Side-chain requirements for a nanobody against region 4 of Ruminococcus sigma-70

The target is region 4 of sigma-70 from Ruminococcus, part of a factor that directs bacterial RNA polymerase to promoters.

Target sequence: MDTGIPDTSRSASCDDKIISALINEFLDTLTQNKCDMFVKRYWYGESIEQIAKEMGFTNSKVKTTLHRTREGLRKFLEKKGVSP

Starting nanobody sequence: QVQLQESGGGLVQAGGSLRLSCAASGTLKSVYEKGWYRQAPGKERELVASISRFGTTKYADSVKGRFTISRDNAKNTVYLQMNSLKPEDTAVYYCAVRRLDGVGPTYEPAYWGQGTQVTVSS

Here is the predicted structure of the unmutated complex.
């Protein structure tokens, strides 16, 4: 079950630092709105409704954007040799 | 690659004011927090003030009510307004950026400026 922050939350192994750097690299590829939305959801724990209200989007738009961004991250990590 | 450039330091009499600026070049989309740190001679570097990606501020107890951190996202710049300066505020002031990582925000900033000297005379 997805509990917000990906289960990559782990103590300071070399693999953890590599994965964290890759996630940061991925975030740098996103548009500002997509990045802000993703960070609000997964680092700040905001609900879909709260994000929609704060950023001026519909709940549906937020859900769709977050889903597509998660898929983008998954593909990015797979291309870099990391399996989620 | 991100570079940080501080400005606004100098010599000022006690009770005076200074405004520090920190302009960032490069891409900072993964920023978690921007902050000002200071280091007096022979002392460890300490956090003075920080502002999160979404505007939440935090201050060291020693500067609360005297210093104000703010930002201009369009200019990719963060500011530190320092009022009612005291001789104990004398230090090199550094701008720094903490990045997101996949396990959460790190304690150590990823990027640092070169520093700007603030000297408060009695």
């Amino acid at each position: 079950m997805d509990t917000g922050i990906p289960d990559t939350s782990r103590s300071a192994s070399c693999d953890d630092k590599i994965i964290s750097a890759l996630i940061n690299e991925f975030l740098d590829t996103l548009t500002q709105n997509k990045c802000d939305m993703f960070v609000k959801r997964y680092w700040y724990g905001e609900s879909i409704e709260q994000i929609a209200k704060e950023m001026g989007f519909t709940n549906s738009k937020v859900k769709t954007t977050l889903h597509r961004t998660r898929e983008g991250l998954r593909k990015f990590l797979e291309k870099k040799g990391v399996s989620p | 690659q991100v570079q940080l450039q501080e400005s606004g330091g100098g010599l000022v009499q006690a009770g005076g004011s200074l405004r520090l600026s920190c302009a960032a070049s490069g891409t900072l989309k993964s920023v978690y927090e921007k902050g000002w740190y200071r280091q007096a001679p022979g002392k460890e570097r300490e956090l003075v003030a920080s502002i999160s990606r979404f505007g939440t501020t935090k201050y060291a107890d020693s500067v609360k009510g005297r210093f104000t951190i703010s930002r201009d996202n369009a200019k990719n710049t963060v500011y530190l307004q320092m009022n009612s300066l005291k001789p104990e505020d004398t230090a090199v002031y550094y701008c720094a950026v903490r990045r997101l990582d996949g396990v959460g925000p790190t304690y150590e900033p990823a990027y640092w400026g070169q520093g700007t000297q603030v000297t408060v005379s009695s």

The site is mostly helical and runs from D16 to Y44 of the target, mixing acidic and polar residues with aliphatic and aromatic ones. Numbering is sequential along each chain and follows no antibody scheme. All structures and binding effects described here are computed, and none is measured. The starting nanobody, which has no reliably modelled binding orientation, serves as the current lead until a design surpasses it.

Given F to M at position 54, in CDR2, the design is expected to fall short of the current lead in binding the target. A flexible side chain replaces an aromatic ring, but neither version docks convincingly, so contacts offer no explanation.

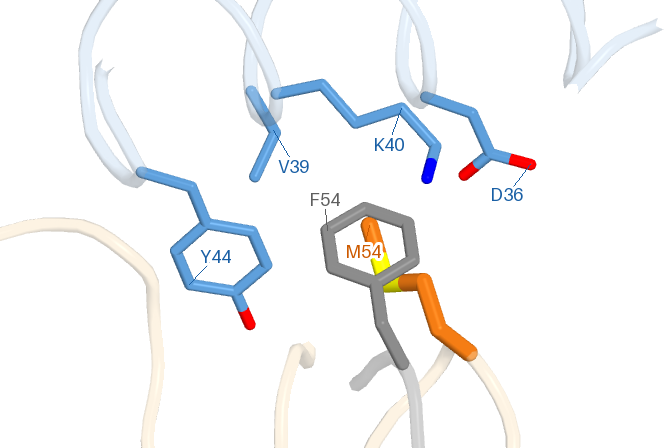
F to M at position 54 near target D36, V39, K40 and Y44, with the old side chain gray, the new one orange and target residues blue. Only one of the repeated predictions is pictured each time, with dashes for its possible hydrogen bonds; only those that persist from model to model count as bonds in the text.

Under F to Y at position 54, predicted binding is worse. This mutation keeps the ring and adds a hydroxyl, yet the placement of the nanobody remains uncertain.

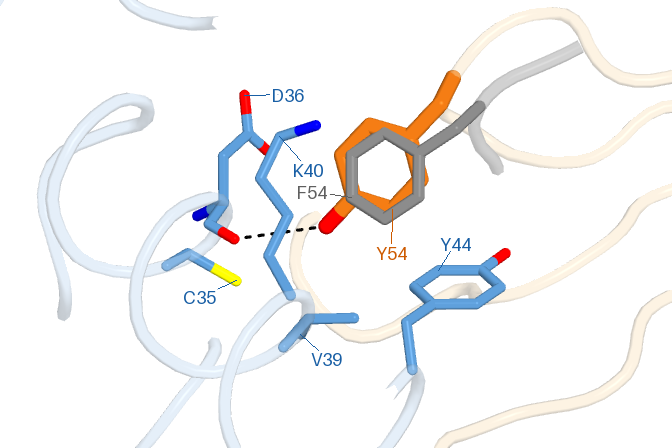
F to Y at position 54, with target C35, D36, V39, K40 and Y44.

For F to L at position 54, the computed verdict is an impaired binder. The complex is still poorly defined, so the apparent preference for F over M, Y and L is weak evidence.

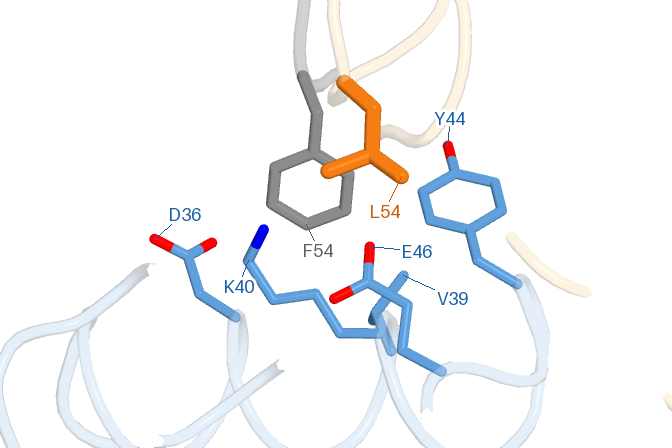
F to L at position 54, with target D36, V39, K40, Y44 and E46.

Given L to F at position 100 and G to S at position 104, both in CDR3, the design is expected to surpass the current lead by a wide margin. A well-defined complex appears. Binder F100 lies against target I23, L27, F38, V39, Y42 and W43, and its backbone hydrogen-bonds to N24, while binder S104 makes no persistent contact. A ring suits this hydrophobic patch, although serine could also help by restricting the loop, and the two effects cannot be separated. Both mutations are carried forward.

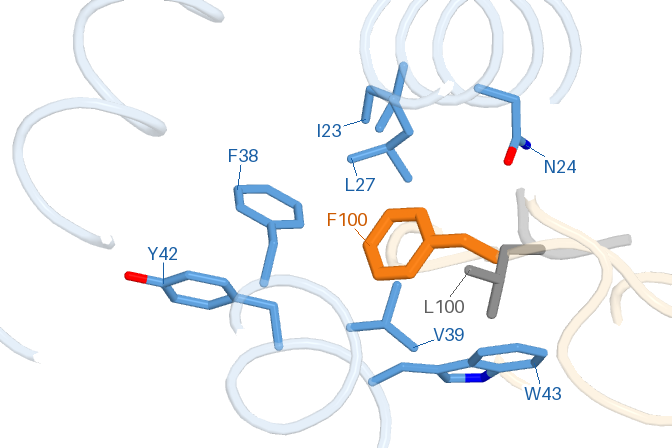
L to F at position 100, with target I23, N24, L27, F38, V39, Y42 and W43.

Under F to Y at position 100, predicted binding is better. The ring keeps its contacts except that with target V39, and the backbone bond to N24 persists. The new hydroxyl has no evident partner, so the gain may be indirect: binder Y32 now hydrogen-bonds to the backbone of target C35. This design becomes the current lead.

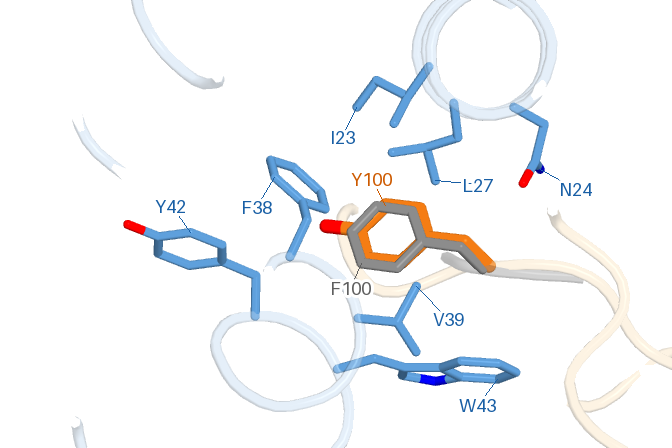
F to Y at position 100, with target I23, N24, L27, F38, V39, Y42 and W43.

For K to R at position 29, in CDR1, the prediction is a weaker binder. Like lysine, arginine rests against target D28, L30 and Q32, and it adds a hydrogen bond to the D28 backbone. However, binder Y32 loses its bond to target C35, suggesting that the bulkier charged group disturbs the neighbouring loop residues.

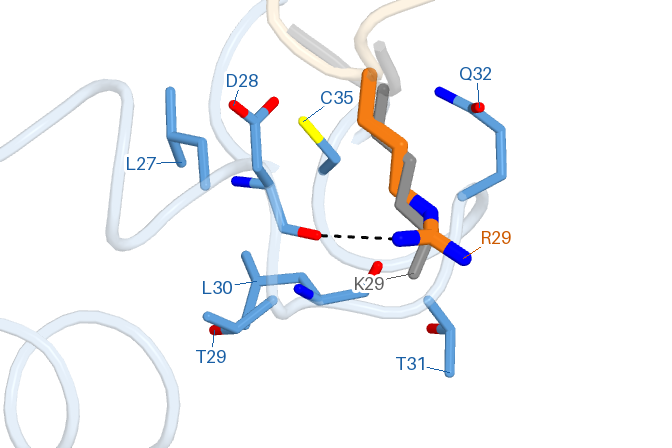
K to R at position 29, with target D28, L30, T31 and Q32 among the residues shown.

Given G to W at position 102, the design is expected to bind better than the current lead. Glycine only grazes target Y42 and W43, whereas tryptophan covers S20, I23, L27, F38, V39, Y42 and W43, hydrogen-bonds to N24 and bonds through its backbone to S20. It takes over the patch held by binder Y100, which now lies against target V39, W43 and Y44, hydrogen-bonding to Y44 and, through its backbone, to S20 as well as N24.

Binder R53 and F54 also reach target V39, while CDR1 gives up contacts with Q32 and a bond to D28. The wider hydrophobic coverage probably outweighs these losses, and W102 joins the current lead.

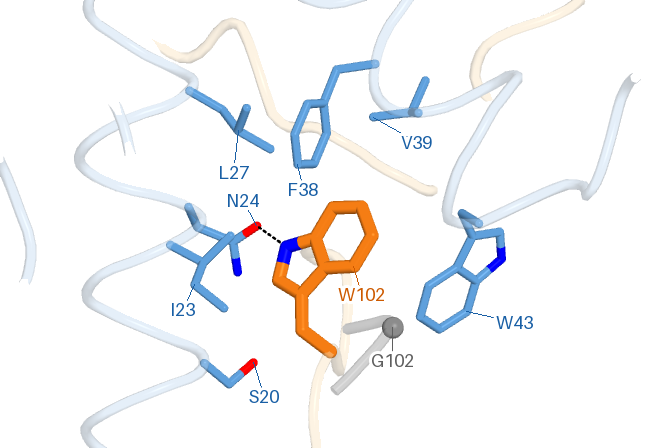
G to W at position 102, with target S20, I23, N24, L27, F38, V39 and W43.

Under K to Y at position 29 and W to L at position 102, predicted binding is far worse, and the complex loses its defined orientation. The pair removes both the lysine that holds the target backbone at D28 and L30 and the large ring on the hydrophobic patch. Either change could be responsible.

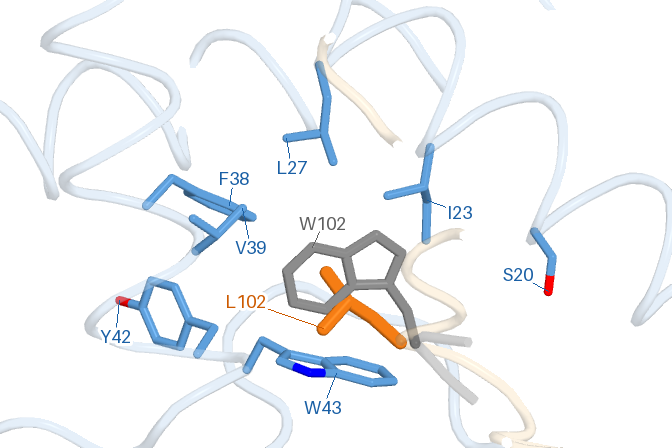
W to L at position 102, with target S20, I23, L27, F38, V39, Y42 and W43.

For T to S at position 106, the computed verdict is a roughly equivalent binder. Threonine only brushes target K17 and serine makes no lasting contact, so the missing methyl group seems unimportant. The current lead keeps T106.

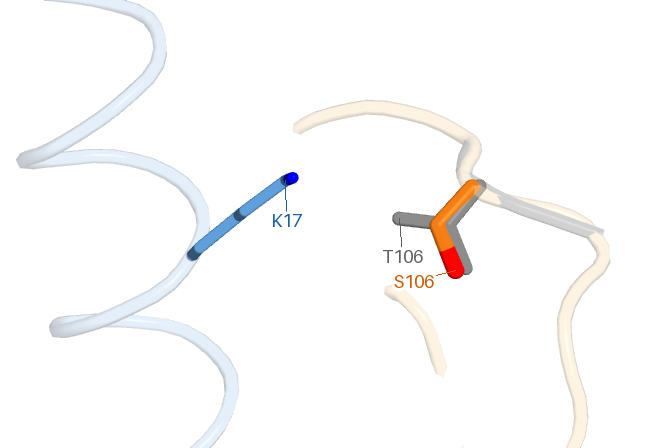
T to S at position 106, with target K17.

Given R to Y at position 99 and V to N at position 103, the design is expected to fall far short of the current lead. Binder R99 forms a salt bridge with target D28 and a hydrogen bond to the N24 backbone, whereas tyrosine scarcely reaches N24. Binder N103 bonds to the backbone of target D16 but gives up the packing of valine against I19 and S20. Nearby hydrogen bonds from binder K29, S30 and Y100 also disappear. This design alone cannot divide the cost between the mutations.

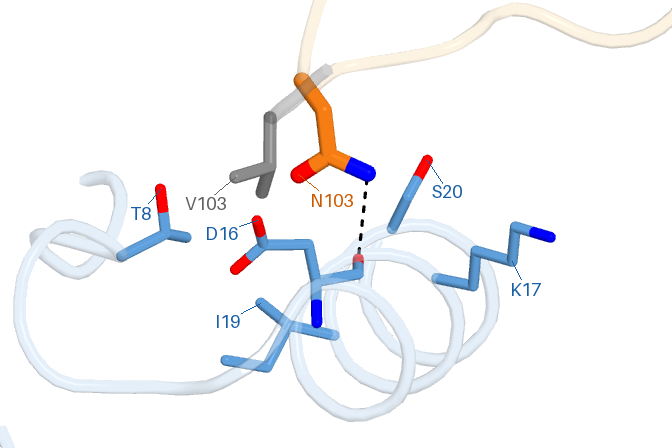
V to N at position 103, with target T8, D16, K17, I19 and S20.

Under W to M at position 102, predicted binding is far worse. Methionine retains target F38, V39 and W43 and the backbone bond to S20, but leaves I23, L27 and Y42 and cannot replace the hydrogen bond to N24. Binder S30 and R99 also lose bonds to that asparagine, and new contacts from binder D101, P105 and Y107 do not compensate. Hydrophobicity alone appears insufficient here without the breadth and NH group of an indole.

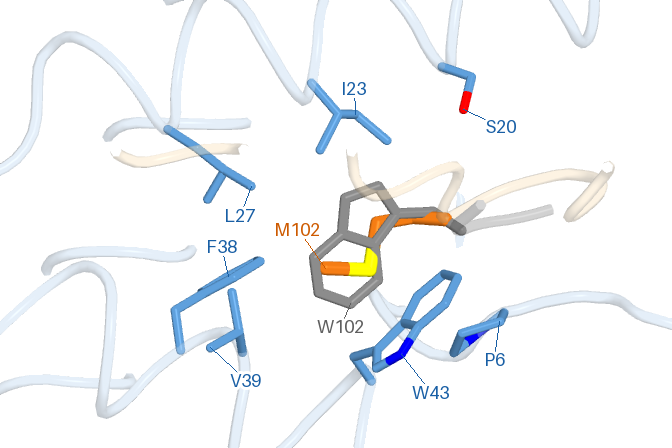
W to M at position 102, with target S20, I23, L27, F38, V39 and W43 among the residues shown.

For Y to W at position 100, the prediction is an impaired binder. Tryptophan still packs against target V39, W43 and Y44 and keeps the backbone bonds, but the hydrogen bond to Y44 is gone. Binder S30 also loses its bond to target N24, and binder R53 leaves V39, so the larger ring may displace its neighbours.

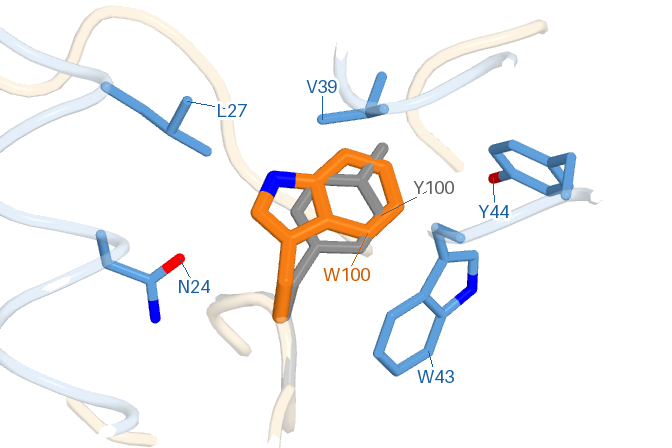
Y to W at position 100, with target N24, L27, V39, W43 and Y44.

Given L to R at position 28 and V to Y at position 103, the design is expected to bind much less well than the current lead. Binder R28 gains a salt bridge with target D28, which leucine hardly touches, and Y103 meets the same D16, I19 and S20 as valine. Yet binder S30 trades its contacts with target N24 and L27 for a bond to D28, and binder R53 leaves V39. Neither mutation is isolated, but an added salt bridge clearly does not guarantee a predicted gain.

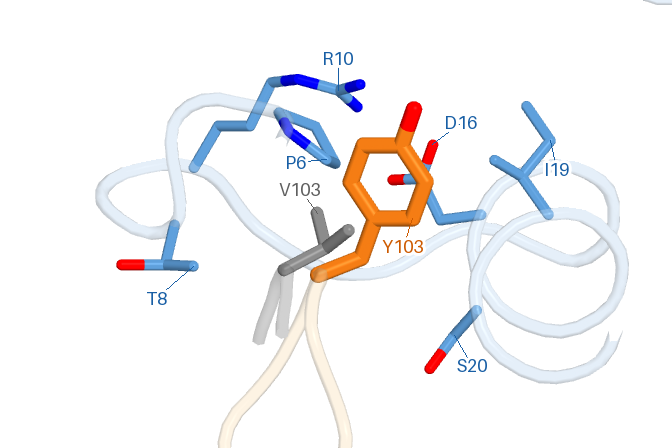
V to Y at position 103, with target D16, I19 and S20 among the residues shown.

Under Y to Q at position 100, predicted binding is far worse, and no dependable complex remains. Glutamine can form hydrogen bonds but offers no ring to target V39, W43 and Y44, which suggests that packing is central to the role of this position.

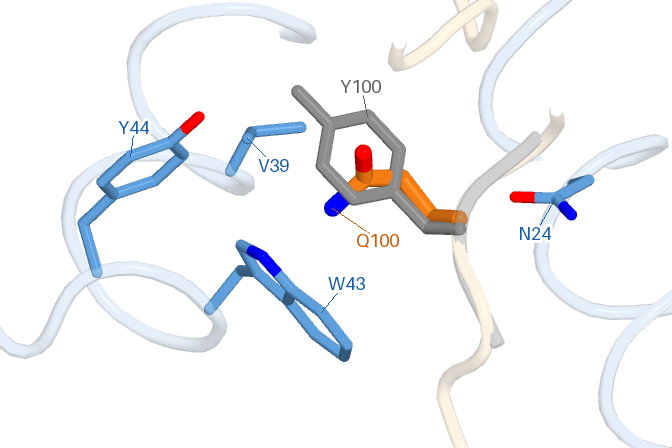
Y to Q at position 100, with target N24, V39, W43 and Y44.

For T to V at position 27, the computed verdict is essentially no change. Threonine makes only a glancing contact with target D28 and valine has no regular partner, consistent with a peripheral position. The mutation is not retained.

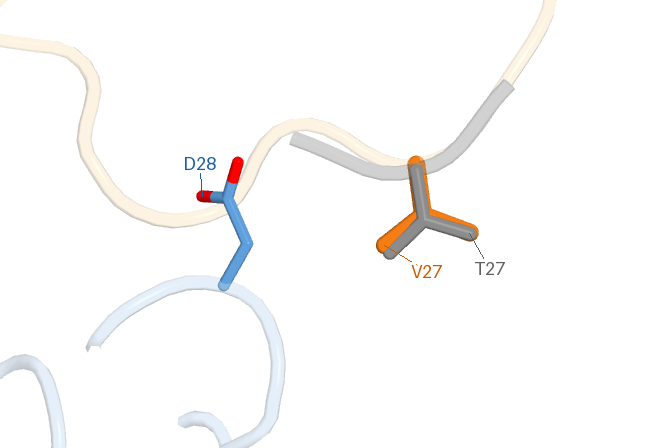
T to V at position 27, with target D28.

Given K to R at position 29 and R to K at position 53, the design is expected to fall short of the current lead. Binder R29 extends to target Q32 and C35 but leaves T31, while K53 keeps the salt bridge with D36 and loses V39. Binder Y100 also loses its backbone bond to target S20, although V103 gains one. The result agrees with the earlier setback for R29 but leaves the effect of K53 unresolved.

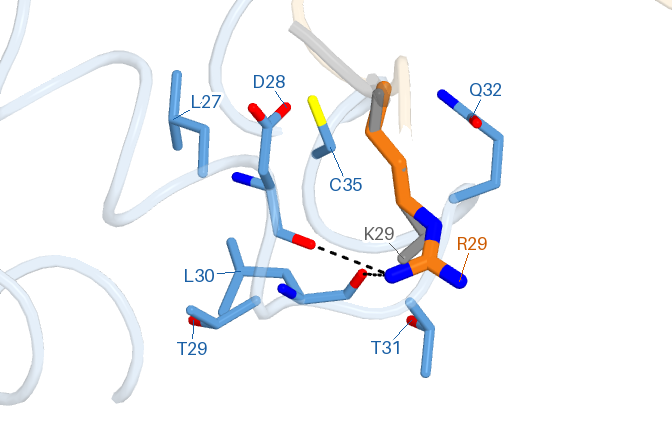
K to R at position 29, with target D28, L30, T31, Q32 and C35 among the residues shown.

Under R to H at position 53, predicted binding is largely unaffected. Histidine replaces the salt bridge to target D36 with a hydrogen bond and no longer touches V39. Binder Y100 loses its bond to target Y44, while binder K29 and D101 gain contacts with Q32 and W43, respectively. The lost interactions therefore seem replaceable, and the current lead keeps R53.

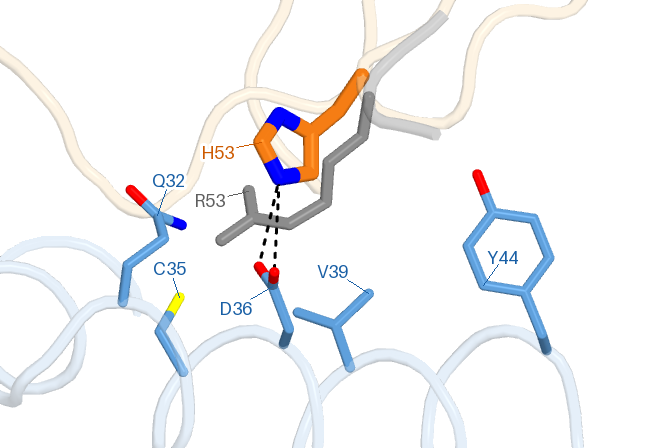
R to H at position 53, with target Q32, C35, D36, V39 and Y44.

For R to Y at position 99 alone, the prediction is a severely impaired binder. The salt bridge to target D28 and the bond to the N24 backbone vanish, and binder S30 loses its hydrogen bonds to the same residues. Arginine probably supports a polar network shared by CDR3 and CDR1. Its replacement is enough to account for the earlier large loss alongside N103, whose own effect remains unknown.

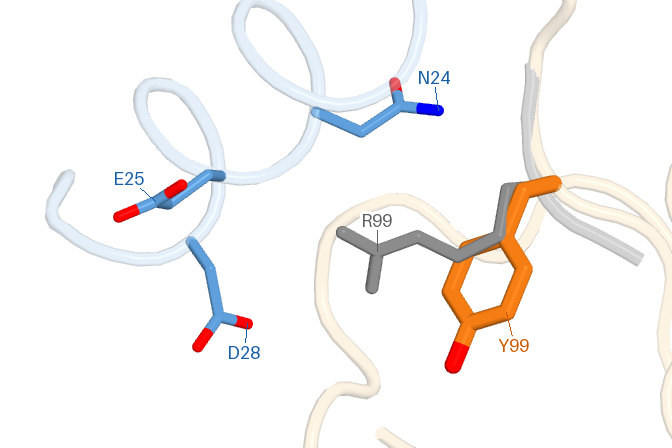
R to Y at position 99, with target N24, E25 and D28.

The best design overall is the one obtained with G to W at position 102, which also carries Y100 and S104. It is predicted to bind far better than the starting nanobody, with a confidently modelled interface.

Final nanobody sequence: QVQLQESGGGLVQAGGSLRLSCAASGTLKSVYEKGWYRQAPGKERELVASISRFGTTKYADSVKGRFTISRDNAKNTVYLQMNSLKPEDTAVYYCAVRRYDWVSPTYEPAYWGQGTQVTVSS

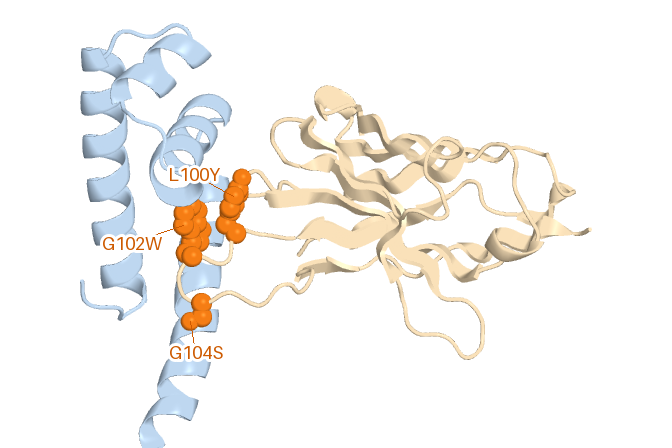
The final complex, with the target pale blue, the binder pale orange and side chains that differ from the start as orange spheres.

Against this target, the predictions favor an aromatic pair in CDR3 flanked by polar contacts. Binder position 102 calls for tryptophan, spanning target I23, L27, F38, V39, Y42 and W43 while bonding to N24. Position 100 does best with tyrosine against target V39, W43 and Y44, and position 99 with arginine paired to D28.

Around this core, binder K29 and S30 hold the target between N24 and T31, Y32 rests on W43, and F54 packs against D36, V39, K40 and Y44. Binder V103 and S104 meet target D16, although their individual contributions are untested. Position 53 accepts arginine or histidine opposite target D36, and positions 27 and 106 tolerate conservative changes. The predictions argue against methionine at 102, glutamine or tryptophan at 100, tyrosine at 99 and arginine at 29, and against adding peripheral contacts at the expense of the network around target N24.